Scientist: The target is a bacterial CMP/dCMP-type deaminase domain-containing protein: MISFDEMEQVAHQLISPTQLNKYIKYGHVGAVIQSKSGHIYTGINIDTACSMGFCAEHGAIAEMIKQGETRIIRMIAVNRHGNILPPCGRCREFISQIHPENIHAEVKVTQEKVLLLSELLPFDWKKQY

The starting nanobody, numbered sequentially, is: QVQLVESGGGLVQPGGSLRLSCAASGFTVSSVGMYWVRQAPGKGPEWLSHMNKNGIFIKYTDSVKGRFTISRDNAKNTLYLQMNSLKPDDTAVYYCVAMVITRLLLYYWGQGTQVTVSS

The two are predicted to dock like this:
């Protein structure tokens, strides 16, 4: 099991801003998730024309699911300037649907602060569904 | 086989400078995150500086910021630490460390080079 400081170092390695062509940019954000088994999964953002892009978290999660894992215990993302980025609302909802225990995942939201995913979804529509 | 060999340590007077080198073999220094770490007698390791694989992120711990500079030469597959304005508190064994990302984190350490700062 690795620390948030180690996860941040992994995320820094993912930063590789690239203009692939006139439609596609990627690598401005790096995300790291740690599964319940202690495995590390990583992702980068893909920005596109026509708003078809993916947040860095989506790539990491897609790889995790492909490997047969759904439980997340820790997650972090950083931008190209080294700033910690909390997950966007789409990513918060996405992770919460993958497994009910993911509401307990620890999310680093600033350099100083870690919150549970449940604290980032305080009026979860699924609980009232 | 992954190897990291540090060199350039030695005895230097306070205020002096040293340049440490870390020759890498078995991998390319631009393919992984690289670190400088030091360990003084009776103390835990101190992670001084980090350069990510593409060279975009460079970070320093506060105790060395402004005095130490990490750099690399990809053609020579070598990482460097330029140490200026050395103080007795900088006395330590200095290690080059490579961080390799798989499903787990792997760290490869060199054998270290001694730096001694004394008058």
């Amino acid at each position: 099991m690795i620390s948030f400081d180690e996860m941040e170092q992994v995320a820094h390695q993912l930063i590789s801003p690239t203009q692939l062509n006139k439609y596609i940019k990627y690598g401005h954000v790096g995300a790291v998730i740690q599964s319940k088994s202690g495995h590390i999964y990583t992702g980068i953002n893909i920005d596109t024309a026509c708003s078809m892009g993916f947040c860095a978290e989506h790539g990491a999660i897609a790889e995790m699911i492909k490997q047969g894992e759904t439980r997340i215990i820790r997650m972090i993302a950083v931008n190209r300037h080294g700033n910690i980025l909390p997950p966007c609302g789409r990513c918060r909802e996405f992770i919460s649907q993958i497994h009910p225990e993911n509401i307990h995942a620890e999310v680093k939201v600033t350099q100083e602060k870690v919150l549970l995913l449940s604290e980032l979804l305080p009026f979860d529509w699924k609980k009232q569904y | 086989q992954v190897q990291l060999v540090e060199s350039g340590g030695g005895l230097v007077q306070p205020g002096g400078s040293l340049r440490l080198s870390c020759a890498a073999s078995g991998f390319t220094v631009s393919s992984v995150g690289m670190y400088w770490v030091r360990q003084a007698p009776g103390k835990g390791p101190e992670w001084l500086s980090h350069m990510n694989k593409n060279g975009i992120f460079i970070k320093y711990t506060d105790s060395v910021k402004g005095r130490f500079t990490i750099s690399r030469d990809n053609a020579k597959n070598t990482l460097y630490l330029q140490m200026n304005s050395l103080k007795p508190d900088d006395t330590a064994v200095y290690y080059c460390v490579a961080m390799v990302i798989t499903r787990l984190l792997l760290y490869y350490w060199g054998q270290g080079t001694q730096v001694t700062v004394s008058s």

Colleague: All structures and outcomes here are computed predictions, untested by experiment.

Scientist: What does Y to F at position 35, in the binder's CDR1, do?

Colleague: The modelled interface improves greatly, making this the reference. F35 still rests against target Q9, while binder Y107 replaces the lost hydroxyl as a hydrogen-bond partner for Q9. The ring alone apparently fits better.

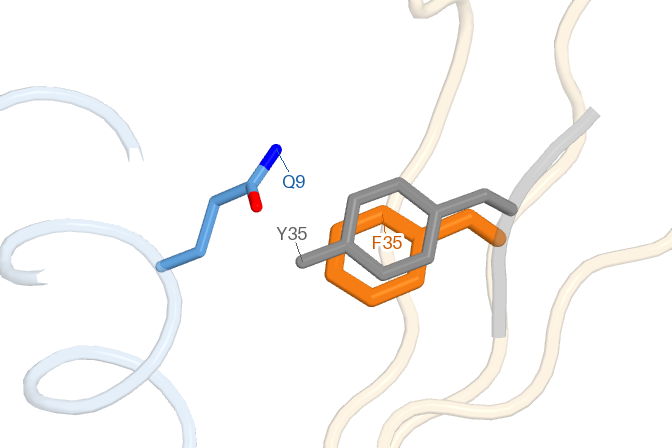
Y to F at position 35 beside target Q9, with the old side chain gray, the new orange and the target blue. Throughout, dashed lines are the polar contacts of just the one model drawn; some don't hold up in repeat predictions, and the text doesn't count them.

Scientist: And I to G at position 101, in CDR3?

Colleague: That is predicted to be strongly deleterious. I101 covers target helix residues V10 and Q13, and glycine has no side chain to do so. Binder G33 and R103 lose contacts too.

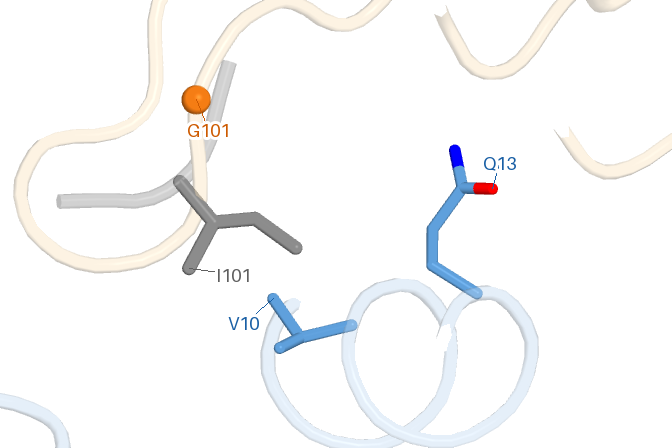
I to G at position 101, with target V10 and Q13.

Scientist: What about I to L there?

Colleague: The modelled interface deteriorates, so I101 stays. Leucine meets target I40 instead of V10 and Q13, suggesting that shape matters alongside hydrophobicity.

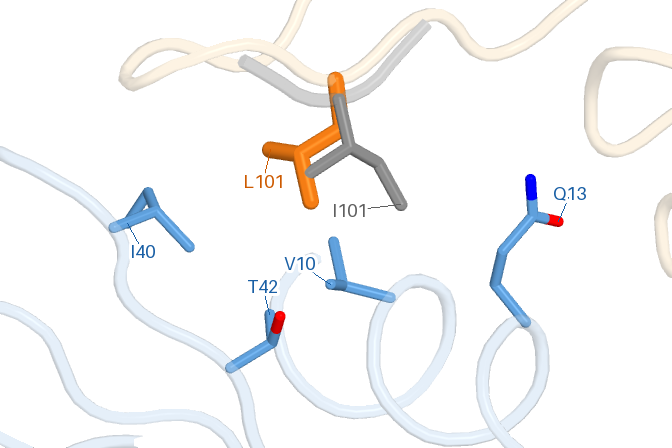
I to L at position 101, with target V10, Q13 and I40.

Scientist: Next, T to G at position 102 with L to I at 104?

Colleague: This CDR3 pair is expected to enhance affinity and becomes the reference. Both positions only graze the target, before and after. Between them, R103 gains a hydrogen bond to target I40's backbone but loses packing against E63. The loop may settle differently, though neither mutation can be credited alone.

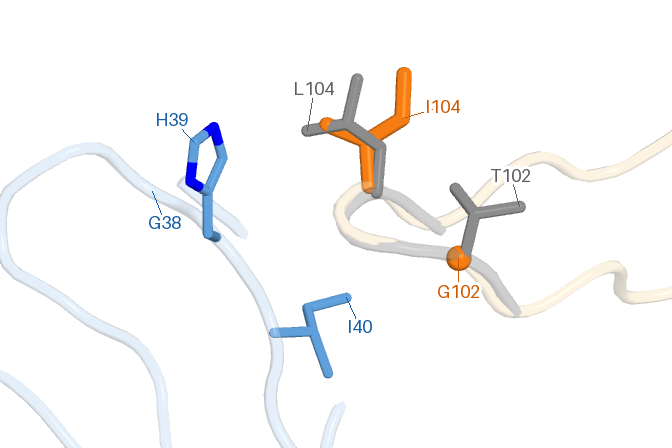
T to G at position 102 and L to I at 104, near target G38, H39 and I40.

Scientist: Suppose we now go from F back to Y at position 35?

Colleague: Predicted affinity falls sharply, so F35 remains. Tyrosine also lies against target Q9, but its hydroxyl forms no bond to it, and binder Y107 switches from Q9 to E6. Both comparisons favor omitting the hydroxyl.

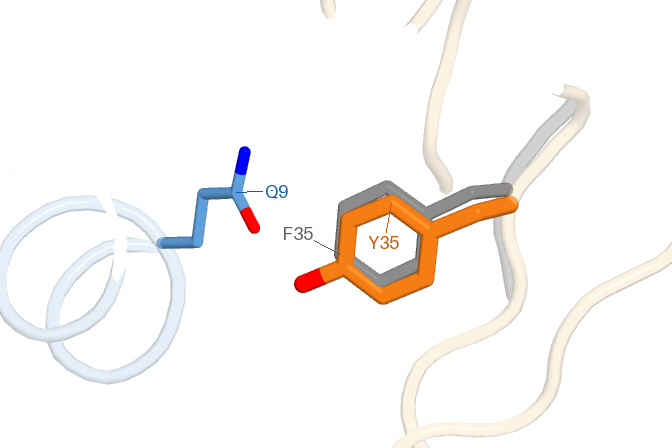
F to Y at position 35, beside target Q9.

Scientist: How about K to R at position 53 and I to R at 56, in CDR2, plus G to K at 102?

Colleague: Together they are predicted to be highly deleterious. R56 reaches target P17, but position 53 loses its backbone hydrogen bond to Q13, and binder R103 loses its added bond to I40. The individual costs can't be separated.

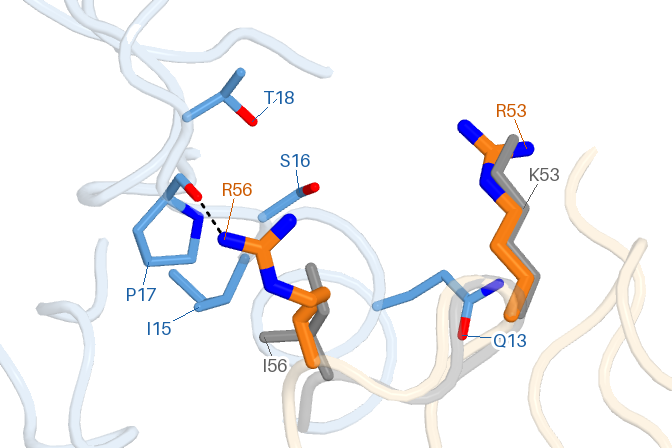
K to R at position 53 and I to R at 56, near target Q13, S16 and P17.

Scientist: And L to W at position 105, in CDR3?

Colleague: It is expected to reduce affinity greatly. L105 nestles against target I2 and V10. Tryptophan may be too bulky, but the variant cannot be placed reliably, so its contacts are unknown.

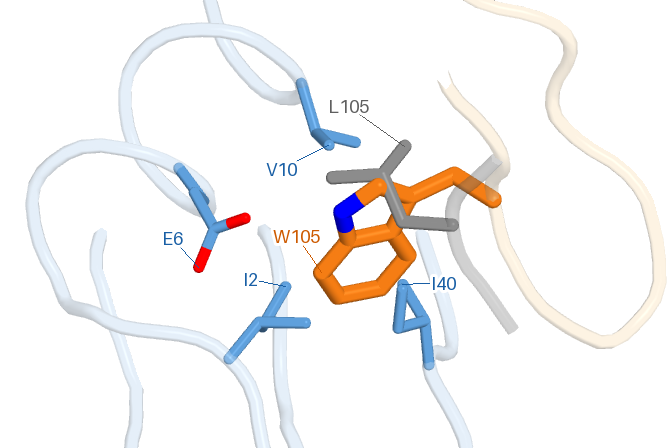
L to W at position 105, overlaid on the reference pose near target I2, E6, V10 and I40.

Scientist: What of S to E at position 31, in CDR1, with K to H at 53?

Colleague: This step is predicted to be deleterious. Position 31 makes no lasting contact either way. H53 gains hydrogen bonds to target I15 and S16 but drops the backbone bond to Q13, while binder N52 loses its hold on Q13 and I15. The trade seems unfavorable.

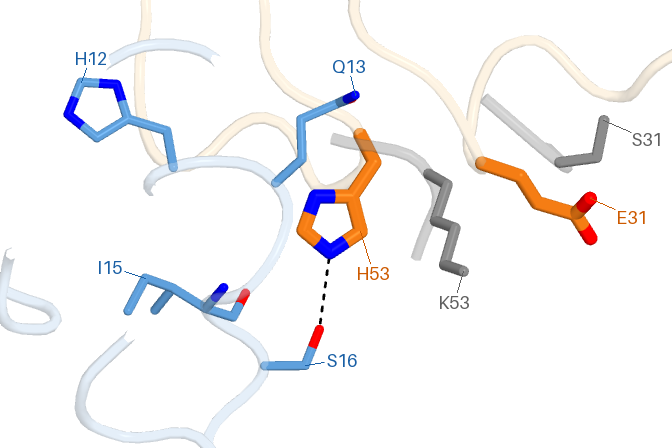
S to E at position 31 and K to H at 53, with target Q13, I15 and S16.

Scientist: Then M to E at position 99, in CDR3?

Colleague: The modelled interface deteriorates badly. Methionine lies across target Q9, V10 and Q13, whereas glutamate only hydrogen-bonds to Q13. That probably can't repay the lost packing and the cost of burying a charge.

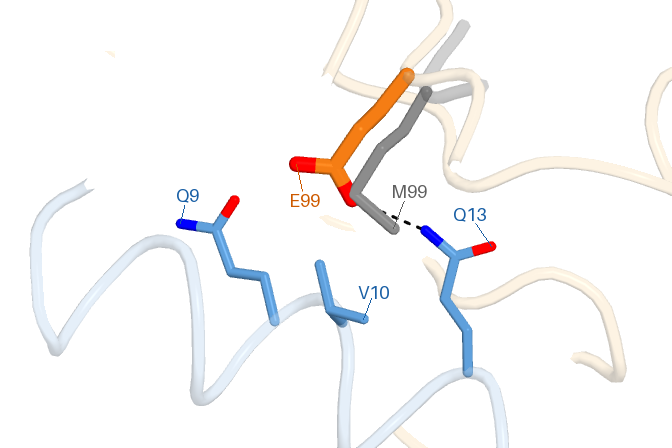
M to E at position 99, with target Q9, V10 and Q13.

Scientist: What happens with V to F at position 29, N to T at 52 and K to H at 53?

Colleague: The combination is predicted to be beneficial and becomes the reference. Position 29, in CDR1, still has no stable contact. T52 gives up hydrogen bonds to the target backbone and sits against H12 and Q13. H53 now keeps the backbone bond to Q13 and adds further bonds to it. Histidine also appeared in a losing pair, so its value may depend on its neighbors.

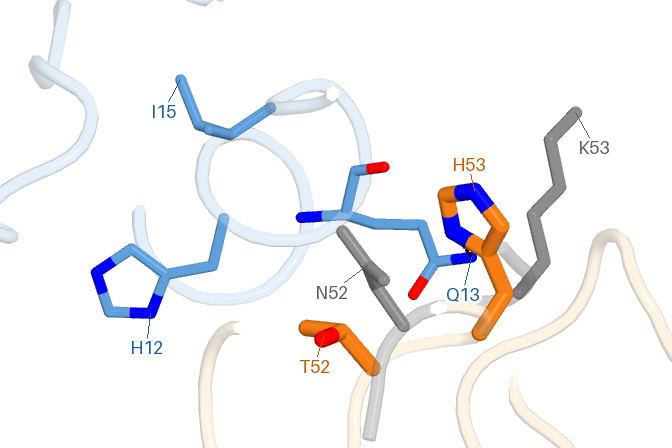
N to T at position 52 and K to H at 53, near target H12, Q13 and I15.

Scientist: And T to N at position 52 with F to L at 57, both in CDR2?

Colleague: They are expected to reduce affinity. N52 regains a bond to target H12's backbone, but the smaller L57 no longer reaches R80. Binder H53 also loses a bond to Q13, and I56 leaves I15. Either mutation could be responsible.

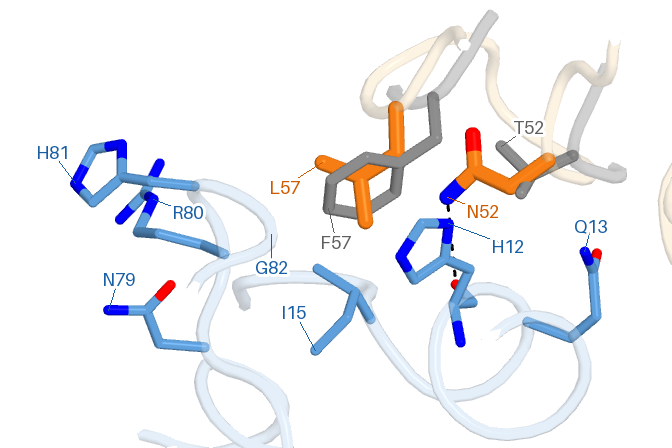
T to N at position 52 and F to L at 57, near target H12, Q13 and R80.

Scientist: How does R to N at position 103, in CDR3, fare?

Colleague: The prediction is deleterious. Backbone pairing with target I40 survives, as does contact with H39, but the E63 salt bridge, Y41 packing and extra I40 bond disappear. Arginine's length and charge both seem useful.

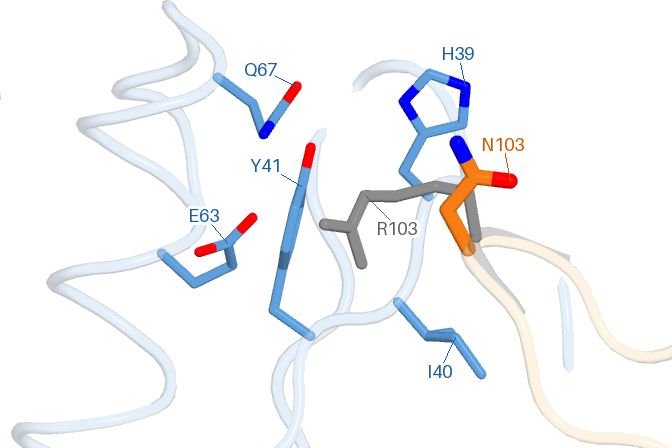
R to N at position 103, with target H39, I40, Y41 and E63.

Scientist: What about I to V at position 56, F to Y at 57 and R to G at 103?

Colleague: Here the modelled interface deteriorates severely. V56 only brushes target I15, Y57 retains just H12, and G103 keeps only its backbone pairing with I40. Thinning contacts in both CDR2 and CDR3 plausibly explains the large drop.

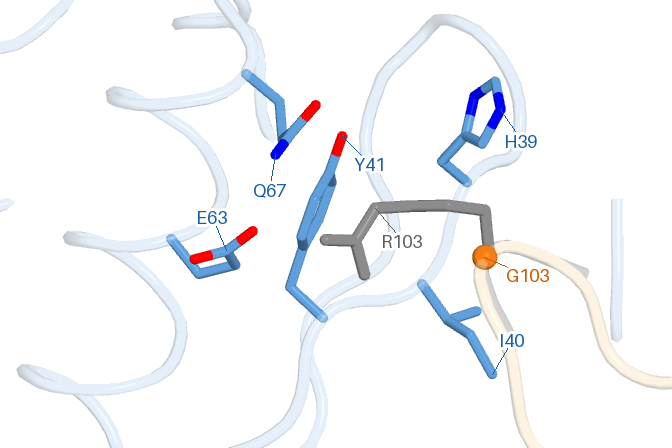
R to G at position 103, with target H39, I40, Y41 and E63.

Scientist: And G to L at position 33, I to L at 56 and L to F at 105?

Colleague: Expected affinity falls. Positions 56 and 105 keep their partners. In CDR1, L33 loses the backbone bond to target Q13 and leans on Q9, while binder M99 loses Q9 and V10. Crowding by L33 is possible, though this step doesn't isolate it.

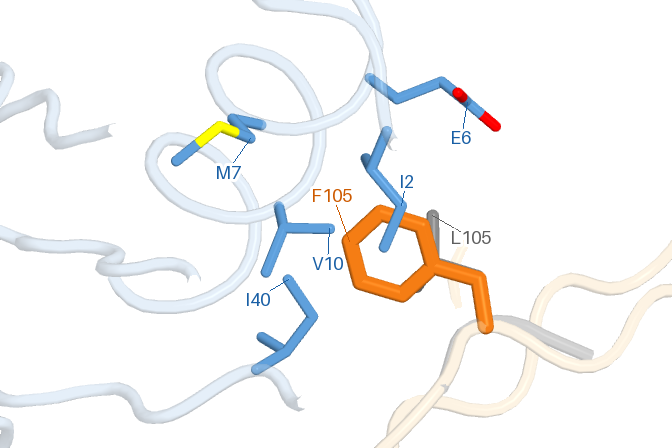
L to F at position 105, with target I2, E6, V10 and I40.

Scientist: Next, I to R at position 56, I to Y at 101 and R to D at 103?

Colleague: That set is predicted to be severely deleterious. No dependable pose emerges, so any explanation is tentative. Both isoleucines had packed against the target, and aspartate could repel target E63 where arginine paired with it.

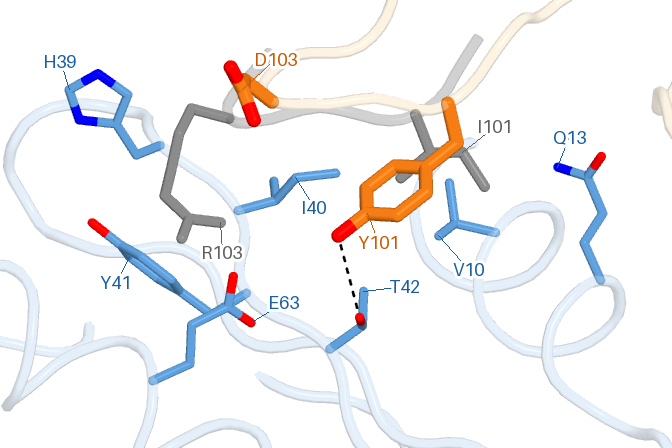
I to Y at position 101 and R to D at 103, with target V10, Q13 and E63.

Scientist: What does S to D at position 31 do?

Colleague: It is predicted to be neutral, and the reference keeps serine. Both residues bond to target Q13 through their backbone, which probably makes the side chain less important.

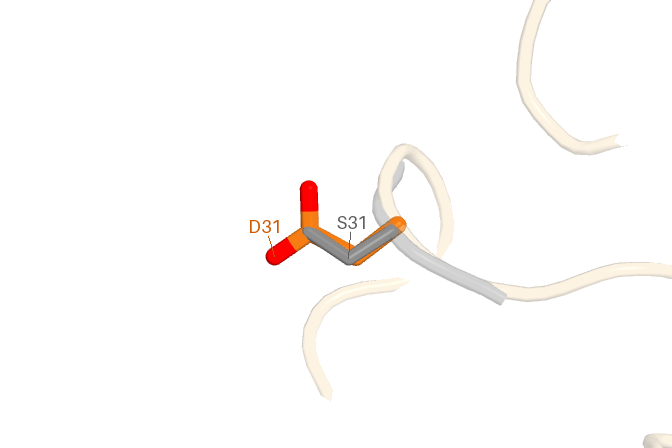
S to D at position 31 of the binder.

Scientist: Which design is best overall?

Colleague: The one carrying F29, F35, T52, H53, G102 and I104. Its interface is confidently modelled and predicted to be far better than the starting one: QVQLVESGGGLVQPGGSLRLSCAASGFTFSSVGMFWVRQAPGKGPEWLSHMTHNGIFIKYTDSVKGRFTISRDNAKNTLYLQMNSLKPDDTAVYYCVAMVIGRILLYYWGQGTQVTVSS

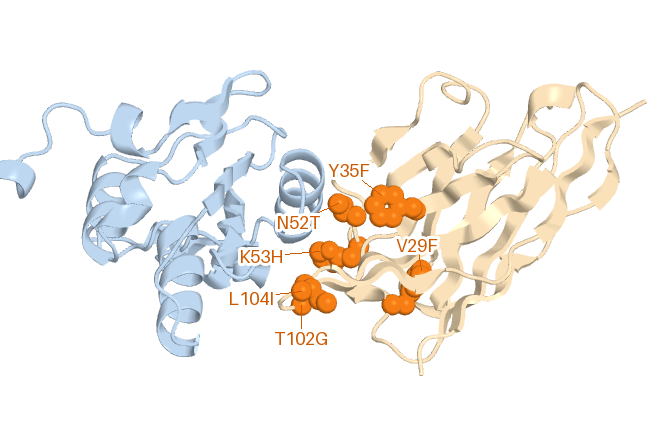
The final complex, with the target pale blue, the binder pale orange and changed side chains as orange spheres.

Scientist: So what does this target want from a binder?

Colleague: The predictions favor nonpolar packing around target Q9, V10 and Q13, supplied by binder F35, M99 and I101, with Q13 hydrogen-bonded by H53 and the backbones of S31 and G33. Binder T52 meets target H12, aromatic F57 spans H12, I15 and the R80 to G82 loop, and L105 covers I2, V10 and I40. Position 103 favors a long, positive side chain that reaches target E63 while its backbone pairs with I40.

They disfavor a hydroxyl at 35, glutamate at 99, glycine or leucine at 101, short residues at 103 and tryptophan at 105. Enlarging G33 or replacing F57 also looks risky, though that evidence comes only from combined mutations.